# Designing a minibinder against a Leisingera peptidase G2 domain protein

The target is a Peptidase G2 IMC autoproteolytic cleavage domain-containing protein from Leisingera, possibly a single domain of it.

Target sequence: MAGSTAGCATSVVLEGGKIRAAKAGEEPIGVISANPAVVGDGDMDGWKHRWLRDPYGTLLRDADGRPQQNPAYDASRAYVPRAQRPEWALVGLVGKLRLRQGQPAGARWIRMRQAGPQIAEWLVR

Starting minibinder, 63 residues: DDIELKVDIKGDEKKIIIKDGDNKIIIIVKGDTAKIFTDKDGKISFKIPLNKDFIAIYFKFNP

Predicted complex (target, then binder):
């Protein structure tokens, strides 16, 4: 059997600052998502790299109207969008997200509807 | 490790604190909404209705 492979719509836990697939009985922190648009599009500048954005992708601005820069941004590094790097995954922590059947769900999560043969839509809270 | 995540639940409020070096993000989930606070002053950046949207952050896989 291959090792734990966490893909889209898989619930995950945080262990040592990194994620892995959640096991039965564990409380997941969230679900891997393939939809980066809600977080402000990690493909162009990454949420951790340059500009802060709301969940609709709109730049956050200060009182003078200037874009707010992510404090973790490091201009000295060549940027490769995290969606293109296999060691990174976008994890939905709260909100309406899809979860594969059989994946552990958080105790406070609410199943909303069937979204496909083996995928349901959940409110991750 | 690089990313710290702390979850605190009190009543119907869930507080998620994410630290990545000097970068700090706080998500407060209450009822049908979430509020996100960014930067060191903890000012509100925006809020979302949970039934329409989600909040997501990049993490690395455990090797």
């Amino acid at each position: 059997m291959a090792g734990s492979t966490a893909g889209c719509a898989t619930s995950v836990v945080l262990e040592g600052g990194k994620i892995r697939a959640a096991k039965a009985g564990e409380e997941p922190i969230g679900v891997i998502s393939a939809n980066p648009a809600v977080v402000g599009d990690g493909d162009m500048d990454g949420w951790k790299h340059r500009w802060l954005r709301d969940p609709y992708g709109t730049l956050l601005r200060d009182a003078d109207g200037r874009p707010q820069q992510n404090p973790a941004y490091d201009a000295s590094r060549a940027y490769v969008p995290r969606a293109q790097r296999p060691e990174w995954a976008l994890v939905g922590l709260v909100g309406k997200l899809r979860l594969r059947q059989g994946q552990p769900a958080g105790a406070r999560w609410i199943r909303m509807r069937q979204a496909g043969p083996q995928i349901a839509e959940w409110l991750v809270r | 490790d690089d990313i710290e995540l702390k979850v605190d639940i009190k009543g119907d409020e869930k507080k998620i604190i994410i630290k990545d070096g000097d970068n700090k993000i706080i998500i407060i989930v209450k009822g049908d909404t979430a509020k996100i606070f960014t930067d060191k002053d903890g000012k509100i950046s925006f809020k979302i209705p949970l039934n329409k949207d989600f909040i997501a952050i990049y993490f690395k896989f455990n090797p």

The binder's sixth strand, F54 to K60, forms backbone hydrogen bonds with target I19, A89, V91, L93 and V94. The site is largely hydrophobic, with charged target residues such as K18 and R82 alongside. All structures and outcomes here are computed, not measured. Each variant is built from, and compared with, the best design so far, called the reference.

## 1. What does A56N do in the sixth strand?

Result: The variant ranks lower. Alanine rests against target L90; asparagine adds hydrogen bonds to target S33, V38 and G40. However, the binder shifts and loses contacts with target V94 and K96, suggesting that the larger side chain fits at its neighbours' expense.

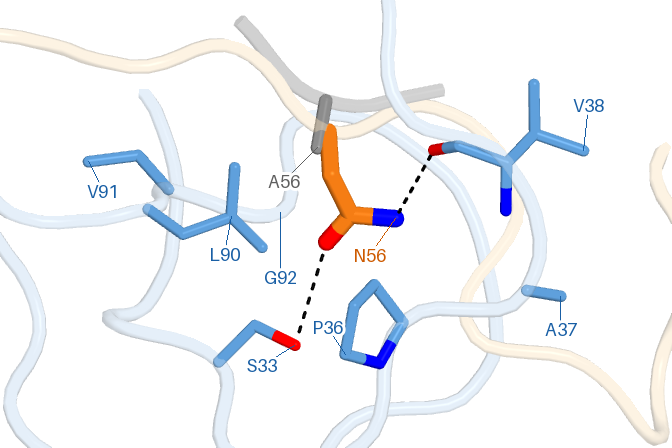
A56N near target S33, V38 and L90, with the old side chain gray, the new one orange and target residues blue. Only one of the repeated predictions is pictured each time, with dashes for its possible hydrogen bonds; the text goes by what most predictions agree on, which may be fewer bonds.

## 2. How does the loop substitution G31R fare?

Result: It is predicted to be tolerated, without gain. Glycine has no consistent target contact, and arginine only grazes target R125. The starting design remains the reference.

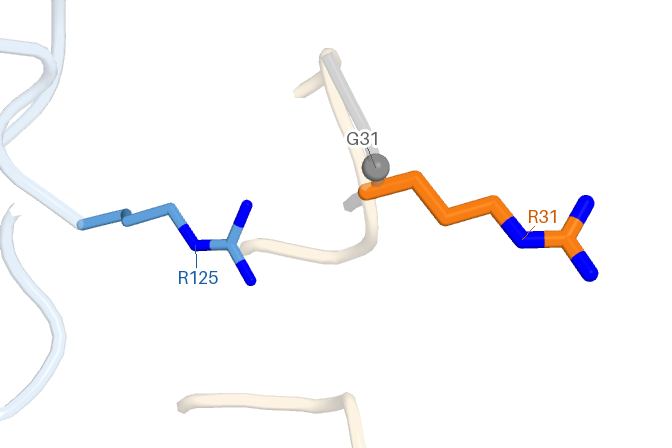
G31R beside target R125.

## 3. What follows from L5I and Y58P, in the first and sixth strands?

Result: The variant is a far poorer predicted binder. In the reference, L5 touches target I29, and Y58 lies against target R82, A83 and W88 to L90. The variant cannot be placed reliably. Proline may disrupt strand pairing, though its effect is not isolated.

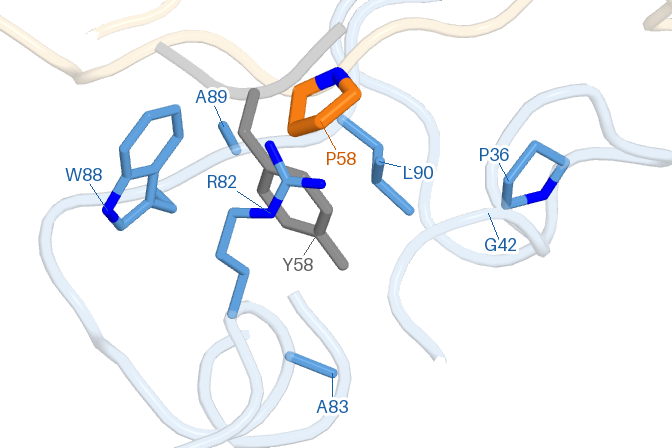
Y58P near target R82, W88 and L90.

## 4. What about Y58T alone?

Result: The modelled interaction gets stronger. Threonine keeps the contacts with target R82, A83 and L90 but gives up W88 and A89. Binder D2 and D20 gain salt bridges to target K18 and R82, respectively. A compact, strand-favoring residue may let the binder settle better. Y58T is carried forward.

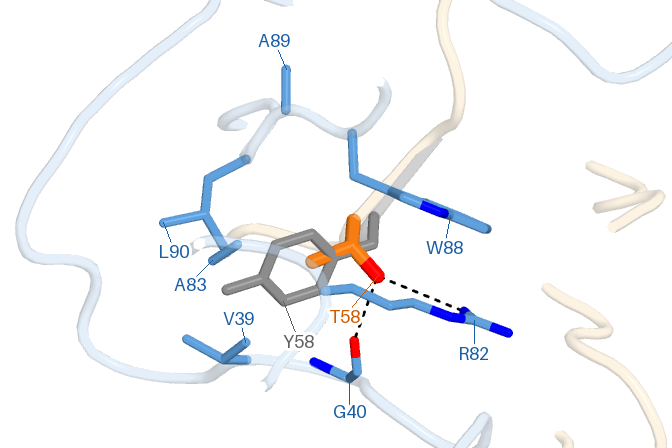
Y58T near target R82, A83 and L90.

## 5. How do K14Y, in the second strand, and A56P behave together?

Result: The variant ranks far lower. Binder K14 touches target R125 and sits near the like-charged R108, while binder A56 pairs with the backbone of target V38. No dependable arrangement emerges afterwards. Proline lacks a backbone amide hydrogen, a loss that may outweigh any relief of charge repulsion.

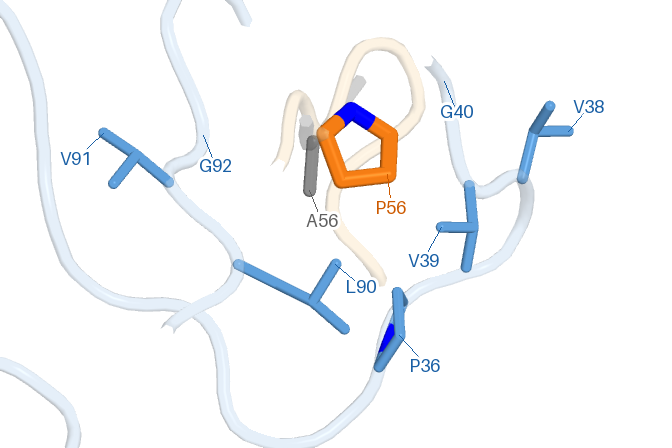
A56P near target P36, V38 and G40.

## 6. Does the loop substitution L50I matter?

Result: It is predicted to be advantageous. Both residues touch target V94 and bond to the backbone of K96, but isoleucine reaches target L123 in place of G95. Its branching may suit this hydrophobic patch better. L50I joins Y58T in the reference.

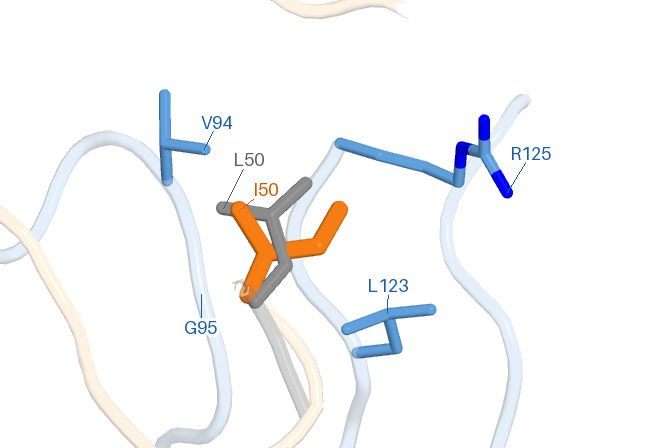
L50I near target V94, G95 and L123, with the old binder laid onto the new pose.

## 7. What happens with I9Y in the first strand and F61L in the tail?

Result: The ranking is about unchanged, so neither is kept. Tyrosine touches target R108, as isoleucine does. Leucine loses phenylalanine's contacts with target A6, I32 and W88, but retains I19, A89 and the backbone bond to E87, which may be enough.

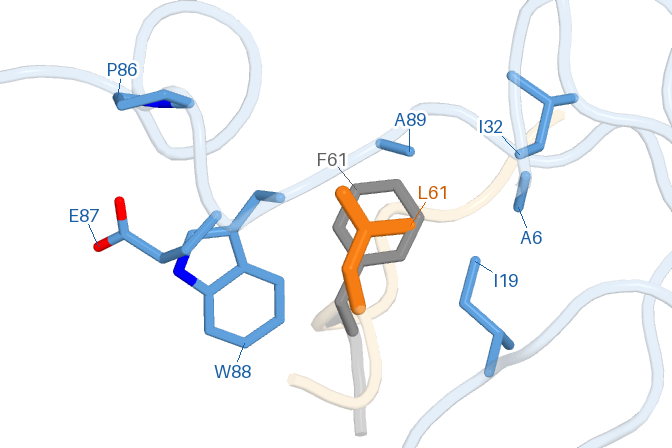
F61L near target I19, E87 and A89.

## 8. What do G31K and F61T do together?

Result: The modelled interaction holds roughly steady, and the reference stays. Lysine brushes target R125, replacing glycine's backbone hydrogen bond. Threonine keeps only target I19 from phenylalanine's packing partners, but adds a hydrogen bond to the E87 backbone. The ring at binder position 61 appears dispensable.

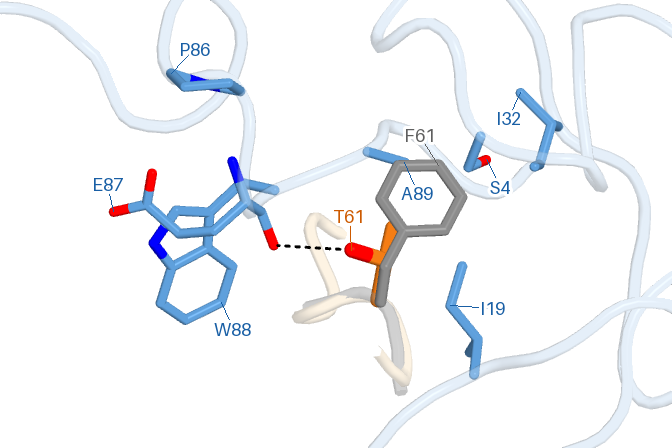
F61T near target I19 and E87.

## 9. How does the sixth strand respond to F54Y and T58M?

Result: The variant ranks about level and is not adopted. Tyrosine retains target S33, G95 and L97, exchanging N35 and P36 for G92. Methionine loses threonine's hydrogen bond to target R82 but reaches W88 and A89. Gains and losses may balance.

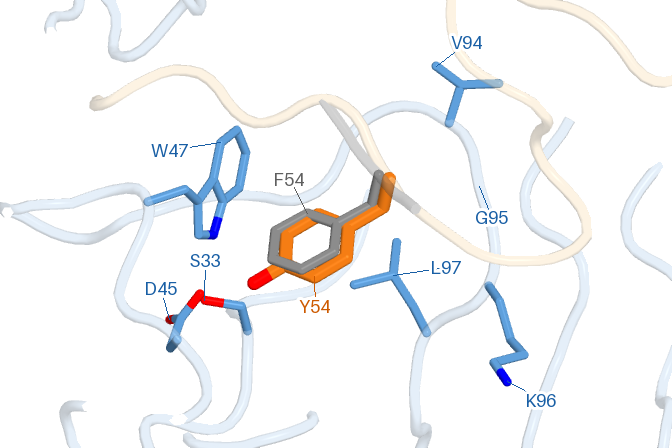
F54Y near target S33, G95 and L97, with the old binder laid onto the new pose.

## 10. What is the effect of I50V?

Result: The modelled interaction gets much weaker. Isoleucine contacts target V94 and L123, whereas valine leaves the binder's placement uncertain. Since leucine and isoleucine both support a defined complex, valine, one carbon smaller, may be too short for this patch.

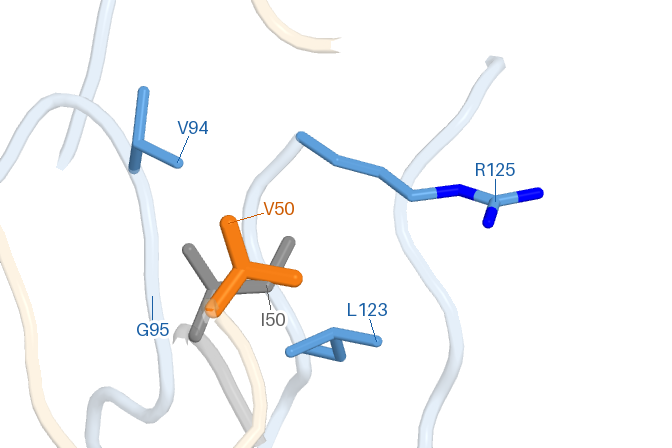
I50V near target V94 and L123.

## 11. How does F61I compare?

Result: It is predicted to be tolerated, leaving the reference unchanged. Isoleucine loses target A6 and I32 but preserves contacts with I19 and E87 to A89, including the backbone bond. This single substitution supports the idea that an aromatic ring is optional here.

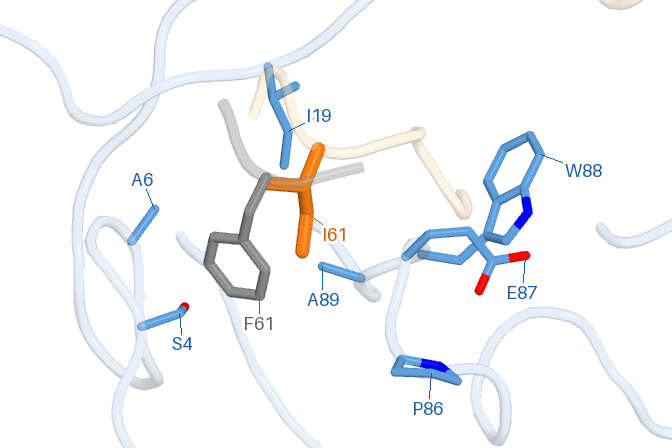
F61I near target I19, E87 and W88.

## 12. What comes of D22E in a loop and K60N in the sixth strand?

Result: The variant is a much poorer predicted binder. Position 22 has no lasting target contact either way. K60 lies against target K18, E87 and W88 and pairs with the I19 backbone; asparagine instead bonds to target D41 and touches R82 and W88. The binder shifts, losing contact with target G17. Disturbed pairing at position 60 is a plausible cause, though not isolated.

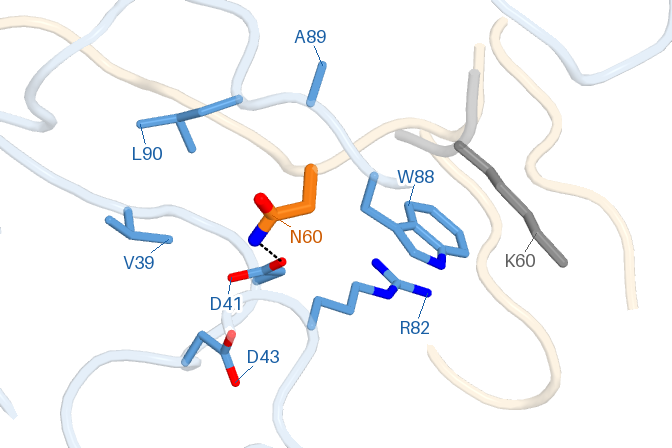
K60N near target D41, R82 and W88, with the old binder laid onto the new pose.

## 13. How do the loop substitution K40R and A56F fare?

Result: Together they are predicted to be severely damaging. Binder K40 makes no regular target contact, while A56 touches target L90 and pairs with the backbones of V38 and G40. The variant has no trustworthy placement, perhaps because phenylalanine crowds this junction.

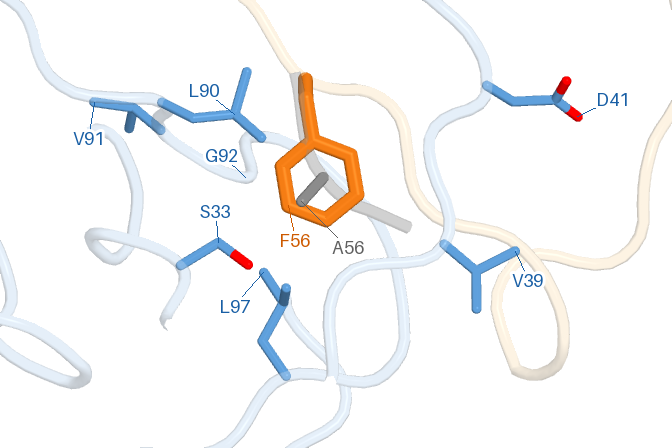
A56F near target S33, V39 and L90.

## 14. What about F54I with A56H?

Result: This pair ranks far lower. In the reference, F54 covers target S33, N35, P36, G95 and L97, and A56 touches L90. The new contacts cannot be read reliably. Excess bulk at position 56 would fit earlier variants, but losing the ring at 54 may contribute.

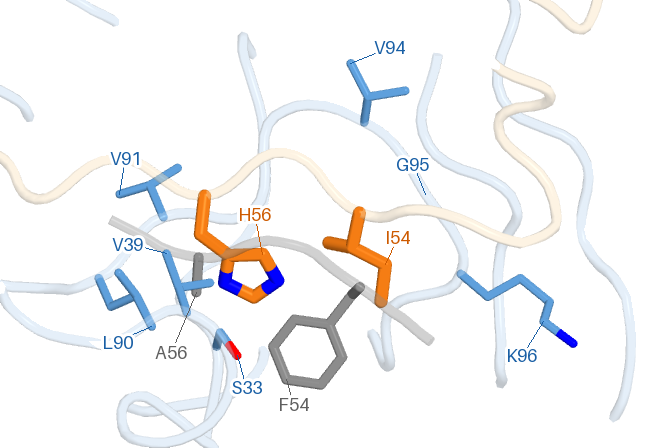
F54I and A56H near target S33, L90 and G95.

## 15. What does I18K do in the second strand?

Result: The modelled interaction becomes far weaker. Isoleucine rests on target L93, and lysine yields no convincing complex. Burying a charge against this hydrophobic residue is probably costly.

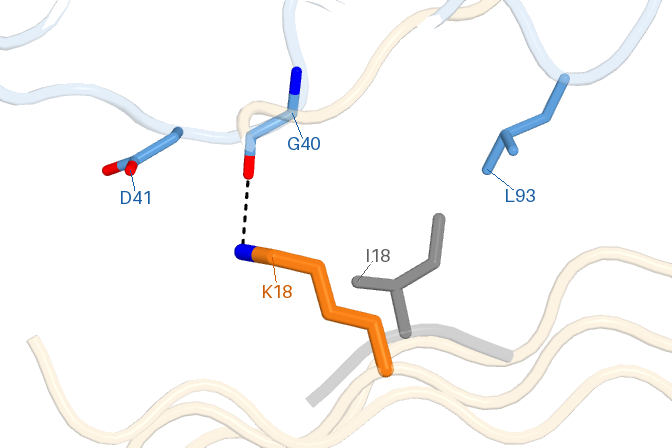
I18K near target G40, D41 and L93.

## 16. How does F59N affect the sixth strand?

Result: It is predicted to be highly damaging. Phenylalanine contacts target L14, I19, I29, V91 and L93. Asparagine keeps only I19 and the backbone bond to target A89, and the binder's N-terminal contacts rearrange. A small polar group apparently cannot fill this hydrophobic pocket.

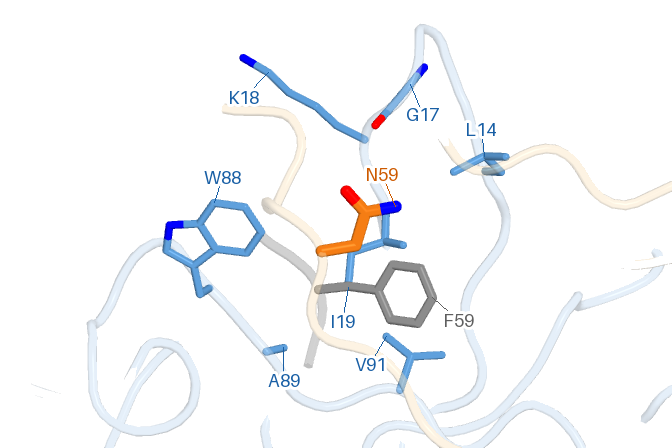
F59N near target L14, I19 and V91.

## 17. What happens with D39N in a loop and F54H?

Result: The variant is a better predicted binder, and both substitutions are kept. Position 39 has no stable target contact before or after. Histidine preserves phenylalanine's packing except on target N35, adding a hydrogen bond to S33 and a backbone bond to A37. Binder I36 also reaches target V38. A polar ring may suit this spot, but neither substitution is tested alone.

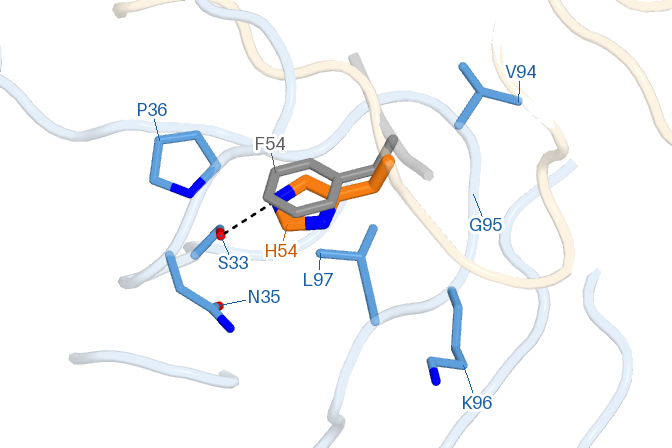
F54H near target S33, P36 and L97.

## What this target wants from a binder

The best design carries D39N, L50I, F54H and Y58T. It ranks far higher than the start, with a confidently predicted interface.

Final sequence: DDIELKVDIKGDEKKIIIKDGDNKIIIIVKGDTAKIFTNKDGKISFKIPINKDHIAITFKFNP

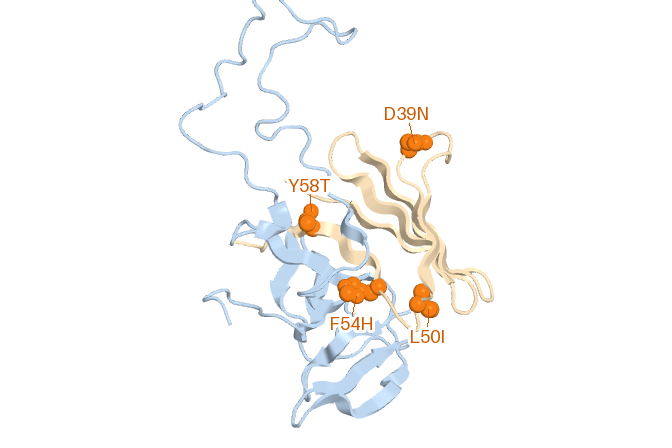
The final complex, with the target pale blue, the binder pale orange and side chains that differ from the start as orange spheres.

The predictions favor a binder whose residues 53 to 62 pair extensively with the target backbone, supported by hydrophobic side chains: F59 in the pocket around target I19 and V91, I18 against target L93, and isoleucine at 50 reaching target L123. They favor small alanine at 56, threonine over tyrosine at 58, and probably a ring at 54 and lysine at 60. Binder positions 31 and 61 accept varied side chains.

The predictions argue against the polar replacements tried at 18 and 59, valine at 50, and larger residues at 56. Proline in the sixth strand also looks worth avoiding, although that evidence comes only from paired substitutions.